# Mutating a minibinder against a CYTH domain protein

The starting design was an 82-residue minibinder that laid four strands against a largely hydrophobic surface of a CYTH domain-containing protein from Acidimicrobiia.

Target: MEDRRPGSGRYARLEREQRWVLDSVPTEARPRAEIVDRYLLGTRLRLRRMTSSDGLVLKLGQKVRVEATDPERVMVTSIYLSPEEFDVLATLPAAEIAKSRFVLPWGTGALAVDRFHGRLRGLVLAEIELGADDELLDPPPFARADVTHDDRYSGGELASATASEIAALLQRWI

Starting binder: MSKELRAKAYNMFGSDGDEVIAIISEDGKGVLVEAKEDGSVSLTRDPEEALELLEELEDKVDEEDREKIEKVMEIIREVLRR

Structure prediction before any mutation:
């Protein structure tokens, strides 16, 4: 594989994160943003519209796993867009996700807690960004399961999941 | 009912560190995204303009990247020929 590949561009940076499924948004979490993601079908690209009290953020993003054995590490590319640029890209074929993002201070950082809408209603995911050398955190007491290594909960997979796959993800197991 | 359209993305990099991404859907429509060092973005939807930009980029990149650019240019030429 040559040096010129997804995740090796100037706009790429390393992200580390842990992810959990929750039953609900914790009561102490504060609303942060409304997010609509369009996952461009057949690609690793995501077109994001994010609305918050700080304004509108529009970006084209891409996540590429660094190592198969270290799935919490991804290279993330972010290219920020004007509304006109966003509208052009929004014409490309995509699968869409909508979610409300909440924030909860946690340890020295913060949990991003996403409550999904539409087809994914009932799904609540928390994530936390780690420093490159940080140890993994113990699960929050309100977490139901660690899904850091479960690709079914990635945005791209959720966006394209069938109704039966979604039902399976949302049903509580024994 | 029609089948769900899909696209392909080709990441290409300029000699000055600019990022260029070609996104081409199965129906032949596409967008060339150029993200420049100063944070500005340029989108090109016209296939003839896209070829001109890629020809300029080809002159600025390493030999390894040139093959990828040539592959993308051939895809666009096929779109123009129908």
């Amino acid at each position: 594989m040559e040096d010129r590949r997804p995740g090796s561009g100037r706009y790429a940076r390393l992200e580390r994160e842990q992810r959990w499924v929750l039953d609900s948004v914790p009561t102490e979490a504060r609303p942060r943003a409304e997010i609509v993601d369009r996952y461009l079908l057949g690609t690793r690209l995501r077109l994001r519209r994010m609305t918050s009290s700080d304004g509108l953020v529009l970006k084209l993003g891409q996540k590429v796993r660094v190592e198969a054995t270290d799935p919490e590490r991804v290279m993330v590319t972010s290219i920020y867009l004007s509304p006109e640029e966003f509208d052009v890209l929004a014409t490309l074929p995509a699968a869409e996700i909508a979610k409300s993002r909440f924030v909860l201070p946690w340890g020295t950082g913060a949990l991003a807690v996403d409550r999904f809408h539409g087809r994914l209603r009932g799904l609540v995911l928390a994530e936390i960004e780690l420093g490159a050398d940080d140890e993994l955190l113990d699960p929050p007491p309100f977490a139901r399961a660690d899904v850091t290594h479960d690709d079914r909960y990635s945005g791209g997979e959720l966006a394209s999941a069938t109704a039966s796959e979604i039902a399976a993800l949302l049903q509580r197991w024994i | 009912m029609s089948k769900e359209l899909r696209a392909k993305a080709y990441n290409m990099f300029g000699s000055d560190g600019d990022e260029v991404i070609a996104i081409i859907s199965e129906d032949g429509k596409g967008v060339l995204v150029e993200a420049k060092e100063d944070g500005s973005v340029s989108l090109t939807r016209d296939p003839e303009e896209a070829l001109e930009l890629l020809e300029e980029l080809e002159d600025k990149v390493d030999e390894e990247d040139r093959e990828k650019i040539e592959k993308v240019m051939e895809i666009i030429r096929e779109v123009l020929r129908r």

Binder Ala7 made a backbone hydrogen bond with target Leu41, while neighbouring strands covered target Leu45, Leu60, Ile79 and the helix bearing Glu85 and Val88. All structures and outcomes here were computed, and binding was never measured. Each round mutated the reference, meaning the best design so far, initially this one.

## Round 1: isoleucine in place of Ala7, glutamine in place of Val31, valine in place of Ala35 and Leu43

The variant was predicted to bind far more weakly, with no reliable pose. Binder Val31 and Leu43 had both rested on target Val88, so a polar amide and a shorter side chain may have loosened that contact.

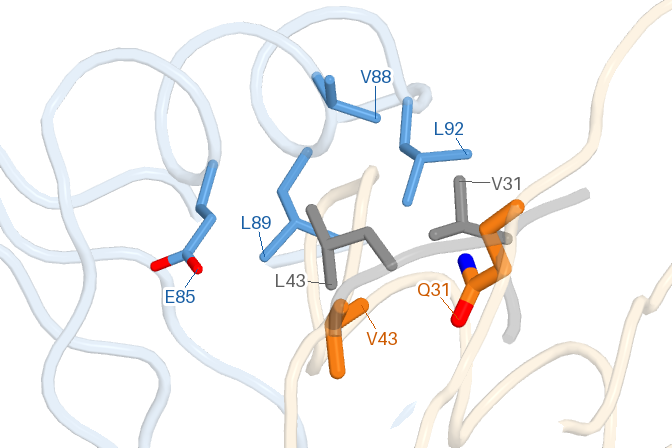
Gln31 and Val43 overlaid on the earlier pose near target Glu85, Val88, Leu89 and Leu92, with old side chains gray, new ones orange and the target blue. Throughout, dashed lines are the polar contacts of just the one model drawn; the text counts only contacts that most of the models share.

## Round 2: glutamate in place of Ile21, arginine in place of Ala35

The modelled interaction got much weaker, and its geometry became uncertain. Binder Ile21 had met target Leu45, and Ala35 target Tyr11 and Ile79. Burying charges against these partners was probably costly.

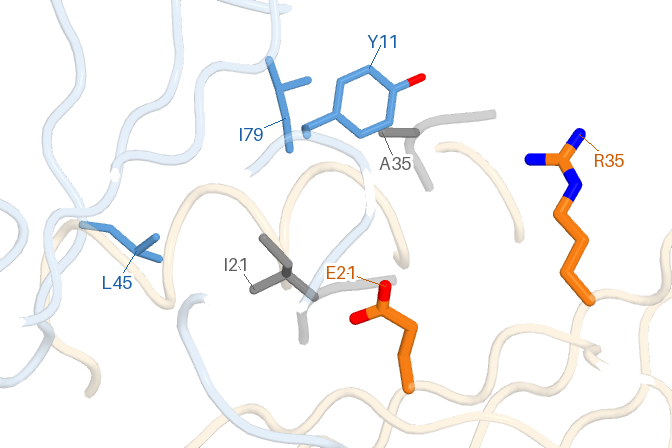
Arg35 and Glu21 overlaid on the earlier pose near target Tyr11, Leu45 and Ile79.

## Round 3: arginine in place of Glu4, glutamine in place of Asn11

This variant was predicted to bind more tightly and became the reference. The binder's new loop arginine stayed against target Leu41 and added a hydrogen bond to the backbone of target Ala94, which glutamate could not readily donate. That may have helped, although binder Gln11 lost asparagine's hydrogen bond to target Gln62, and binder Asp65 its salt bridge to target Arg4.

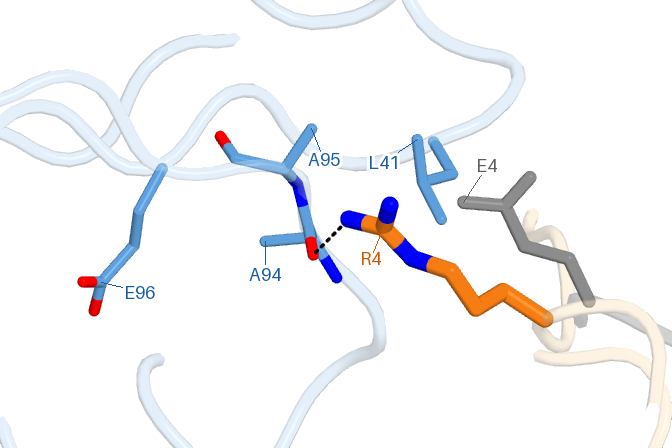
Arginine in place of Glu4, near target Leu41 and Ala94.

## Round 4: leucine in place of Glu19, glutamate in place of Asp62, serine in place of Asp65, alanine in place of Leu80

The modelled interaction got stronger, and all four mutations were carried forward. On the binder's second strand, Glu19 had only grazed target Gly9, whereas leucine nestled against target Tyr11 and Ile79. This hydrophobic fit was the likeliest contributor, since the other new residues made no lasting target contact. Binder position 62 gave up a salt bridge to target Arg4, while binder Gln11 recovered the bond to target Gln62.

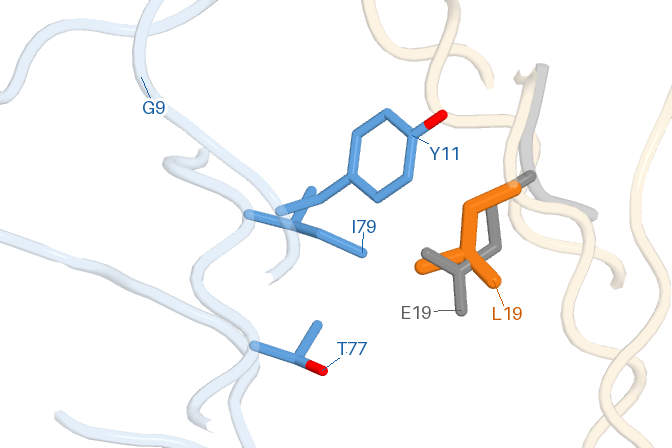
Leucine in place of Glu19, near target Tyr11 and Ile79.

## Round 5: valine in place of Leu19, serine in place of Leu43

The pair was predicted to be strongly deleterious. Binder Val19 still reached target Tyr11 but lost Ile79. Binder Ser43 merely brushed target Glu85 and Val88, where leucine had covered both and Leu89. Both replacements seemed too short.

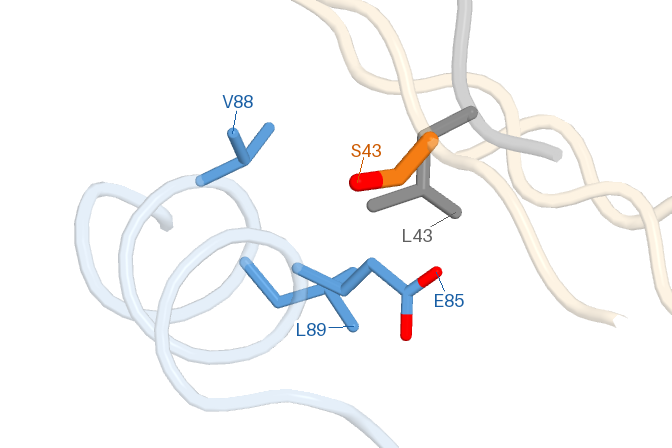
Serine in place of Leu43, near target Glu85, Val88 and Leu89.

## Round 6: leucine in place of Ala9 and Val31, aspartate in place of Lys36, valine in place of Arg45

The design was far inferior by the score and could not be confidently placed. Binder Ala9 had sat against target Thr43 and Leu45, and Val31 against target Val88, Leu89 and Leu92. Leucines may have crowded either site.

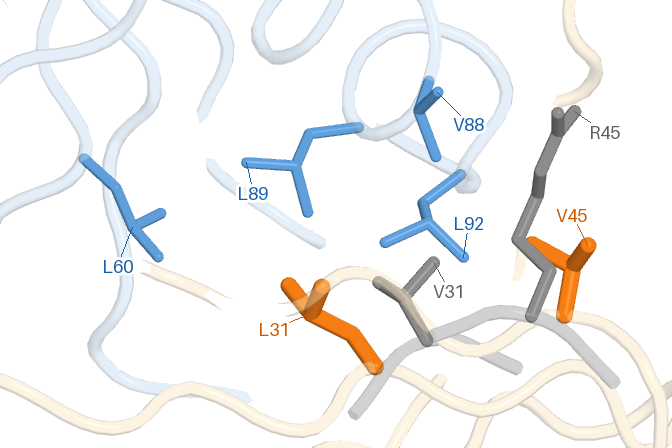
Leu31 and Val45 overlaid on the earlier pose near target Val88, Leu89 and Leu92.

## Round 7: methionine in place of Arg4, alanine in place of Asp18, asparagine in place of Ser25, aspartate in place of Gly39

Predicted binding was weaker. Binder Met4 lost arginine's hold on target Leu41, while binder Asn25 only skimmed target Pro93 and Leu5 slipped off it. This edge of the interface apparently loosened.

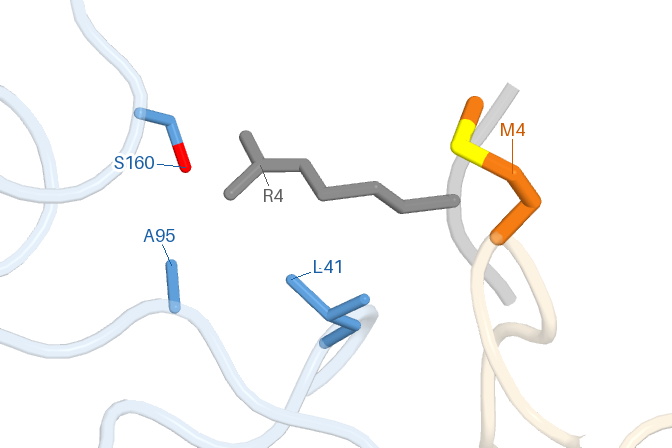
Methionine in place of Arg4, near target Leu41 and Ala95.

## Round 8: lysine in place of Arg6, glutamine in place of Lys8, glutamate in place of Lys29, asparagine in place of Asp38

These mutations were predicted to be deleterious. Binder Lys6 still lay against target Leu41, and binder Arg45 even gained a hydrogen bond to target Thr91. The other mutated sites had little or no target contact, so the contacts left the decline unexplained.

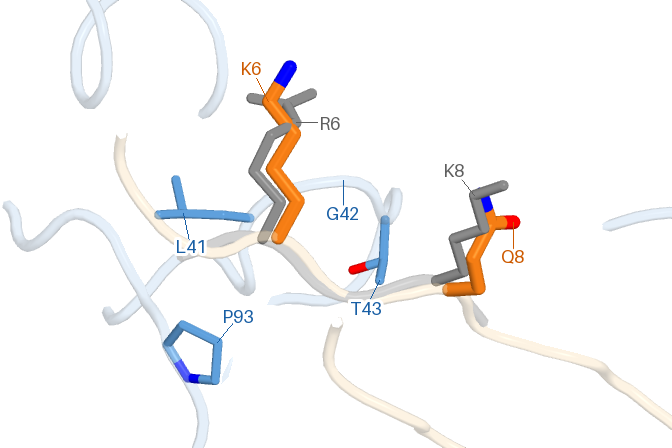
Lys6 and Gln8 near target Leu41, Gly42 and Thr43.

## Round 9: isoleucine in place of Leu19, tryptophan in place of Ile23, phenylalanine in place of Val31, leucine in place of Gly39

The modelled interaction weakened sharply, leaving no dependable pose. Binder Ile23 had fitted among target Leu40, Leu45 and Leu92, the last shared with binder Val31. Aromatic rings probably overfilled this space.

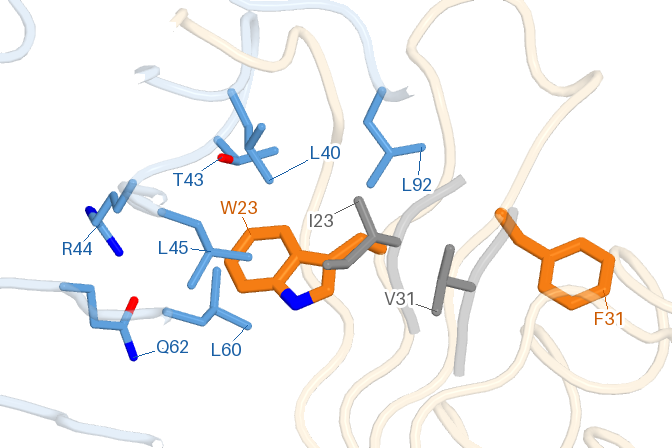
Trp23 and Phe31 overlaid on the earlier pose near target Leu40, Leu45, Leu60 and Leu92.

## Round 10: valine in place of Ala9, tyrosine in place of Asp38

Much weaker binding was predicted, without a settled pose. Binder Asp38 lay in a loop with no lasting target contact, so suspicion fell on valine, whose branch may not have fitted against target Thr43 and Leu45.

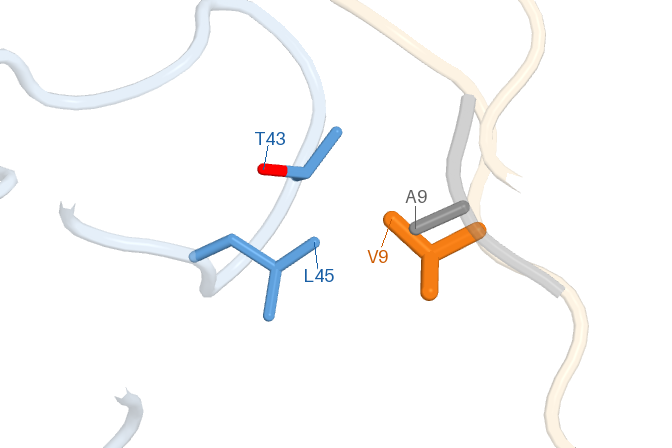
Val9 overlaid on the earlier pose near target Thr43 and Leu45.

## Round 11: serine in place of Ala9, tryptophan in place of Leu19, aspartate in place of Ala35, glutamine in place of Leu43

By the score this variant was far inferior, and its placement was unreliable. Three nonpolar binder residues that had faced target Leu45, Ile79 and Val88 became polar, and tryptophan added bulk at position 19. Any of these could have disrupted packing.

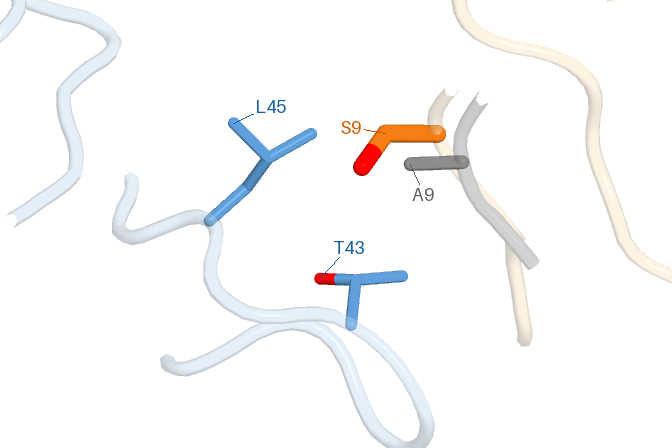
Ser9 overlaid on the earlier pose near target Thr43 and Leu45.

## Round 12: glutamine in place of Arg6, glycine in place of Ala9, arginine in place of Ile21, alanine in place of Leu43

Predicted binding fell steeply, and no trustworthy complex emerged. Binder Ala9 and Ile21 had both covered target Leu45; one lost its methyl group and the other became charged. Binder Ala43 was probably too short to reach the target helix.

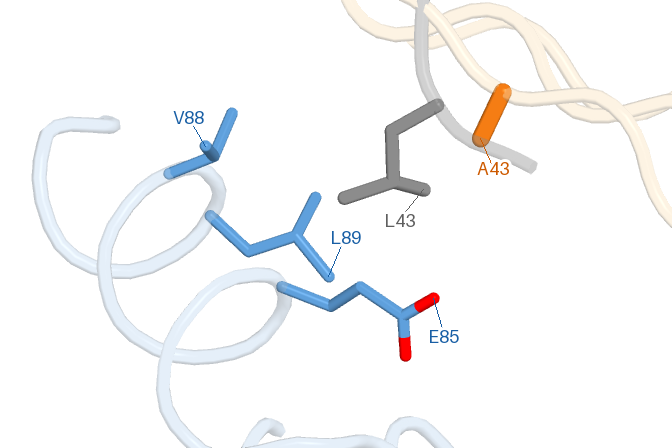
Ala43 overlaid on the earlier pose near target Glu85, Val88 and Leu89.

## Round 13: alanine in place of Ser25, glycine in place of Arg45

The prediction was strongly deleterious, with the pose in doubt. Binder Ser25 had touched target Pro93, and Arg45 target Val88. Glycine removed the latter side chain and may have loosened its loop, though these modest contacts hardly explained so large a loss.

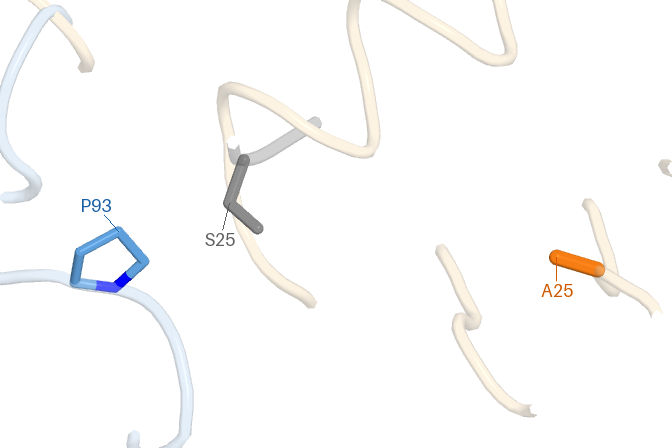
Ala25 overlaid on the earlier pose near target Pro93.

## Round 14: tyrosine in place of Ala9, histidine in place of Gln11, leucine in place of Gly17, valine in place of Ile23

The variant was predicted to bind much more weakly and lacked a credible pose. Tyrosine may have crowded target Thr43, histidine put the bond to target Gln62 at risk, and valine offered less surface to the target's leucines.

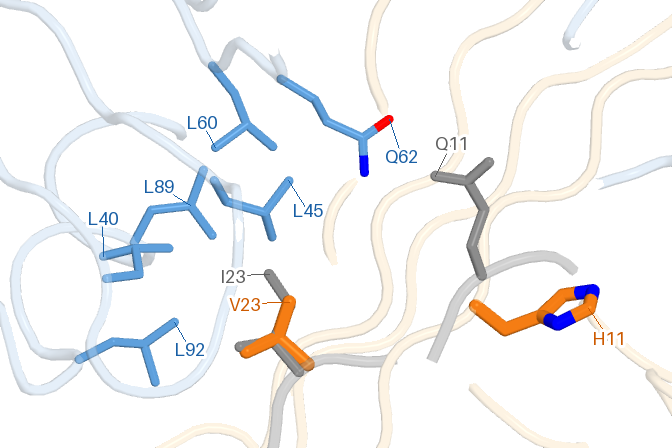
Val23 and His11 near target Leu40, Leu45, Gln62 and Leu92.

## Round 15: leucine in place of Ile23, tryptophan in place of Ala35

The modelled interaction got far weaker, with no well-defined docking. Tryptophan was probably too large where alanine had met target Ile79, although leucine's different branching could also have upset the fit against target Leu40, Leu45 and Leu92.

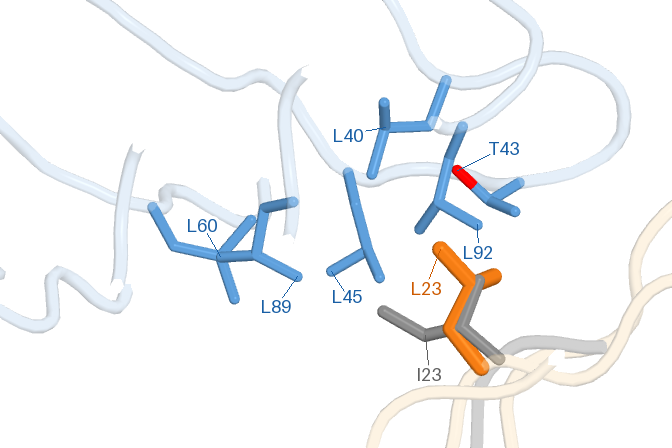
Leucine in place of Ile23, near target Leu40, Leu45 and Leu92.

## Round 16: alanine in place of Val20, tyrosine in place of Ala22, leucine in place of Val33 and Ile76

This set was predicted to be roughly neutral and was not kept. Binder Leu33 only grazed target Leu60, where valine had packed, and binder Val31 lost target Val88 and Leu89, apparently at little cost. The other mutated sites made no lasting target contact.

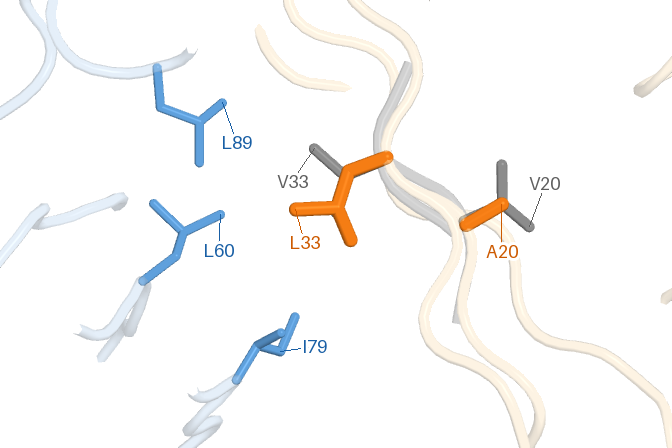
Leu33 and Ala20, with target Leu60, Ile79 and Leu89.

## Round 17: phenylalanine in place of Leu5, glutamate in place of Gln11, lysine in place of Val41, isoleucine in place of Leu43

Predicted binding was essentially unchanged, so the reference stood. Binder Phe5, Glu11 and Ile43 preserved their predecessors' contacts. Binder Lys41, on the fourth strand, stayed against target Ile79, formed a salt bridge with target Glu85 and hydrogen-bonded to the backbone of target Tyr80. The cost of desolvating lysine may have offset these gains.

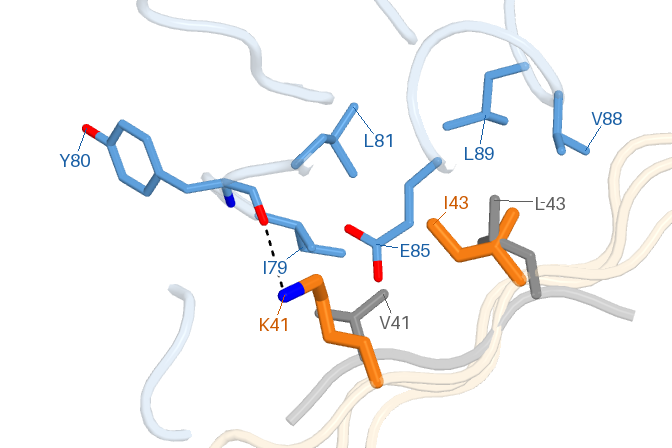
Lys41 and Ile43 near target Ile79, Tyr80, Glu85 and Val88.

## Round 18: leucine in place of Ala7, phenylalanine in place of Ala9, arginine in place of Glu37, asparagine in place of Val41

The design was far inferior by the score, with no convincing pose. Bulk on the binder's first strand may have disturbed its backbone bond to target Leu41, and asparagine was probably a poor partner for target Ile79.

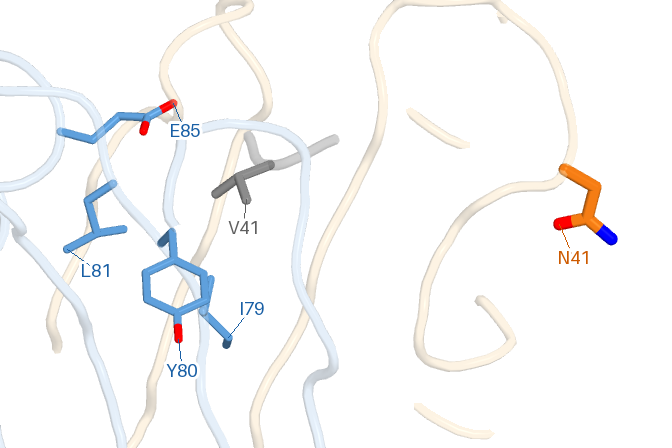
Asn41 overlaid on the earlier pose near target Ile79 and Glu85.

## What the target wants

The best design came from round 4 and carried Arg4, Gln11, Leu19, Glu62, Ser65 and Ala80. It was far superior to the start by the score, with a confidently modelled interface.

Final binder: MSKRLRAKAYQMFGSDGDLVIAIISEDGKGVLVEAKEDGSVSLTRDPEEALELLEELEDKVEEESREKIEKVMEIIREVARR

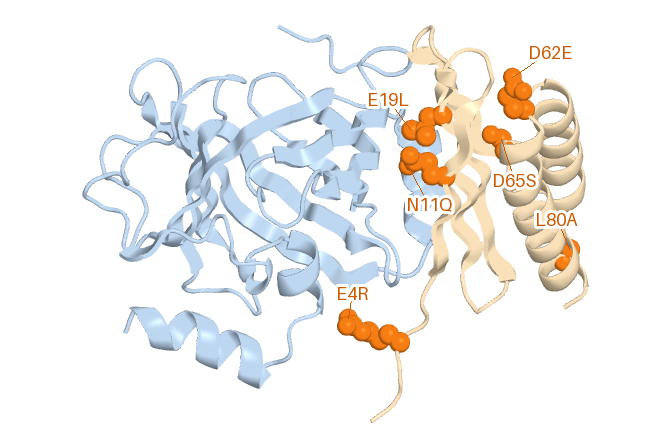
The final complex, with the target pale blue, the binder pale orange and mutated side chains as orange spheres.

The predictions favored a closely fitted aliphatic face, though mutations always came in groups, so single-position preferences remain inferences. On the binder, that meant Leu19 against target Tyr11 and Ile79, Ile21 and Ile23 over target Leu45, and Val31 with leucine or isoleucine at position 43 against the target's Val88 helix. Alanine was favored at binder positions 7, 9 and 35, where every replacement accompanied a large predicted loss.

Around this face, the models favored binder Arg4 beside target Leu41, Ser25 at target Pro93, Arg45 at target Val88, and a hydrogen-bonding residue at position 11 for target Gln62. They tolerated lysine at position 41, next to target Glu85. They disfavored charges or large rings within the hydrophobic face, and shorter side chains at binder positions 19 and 43.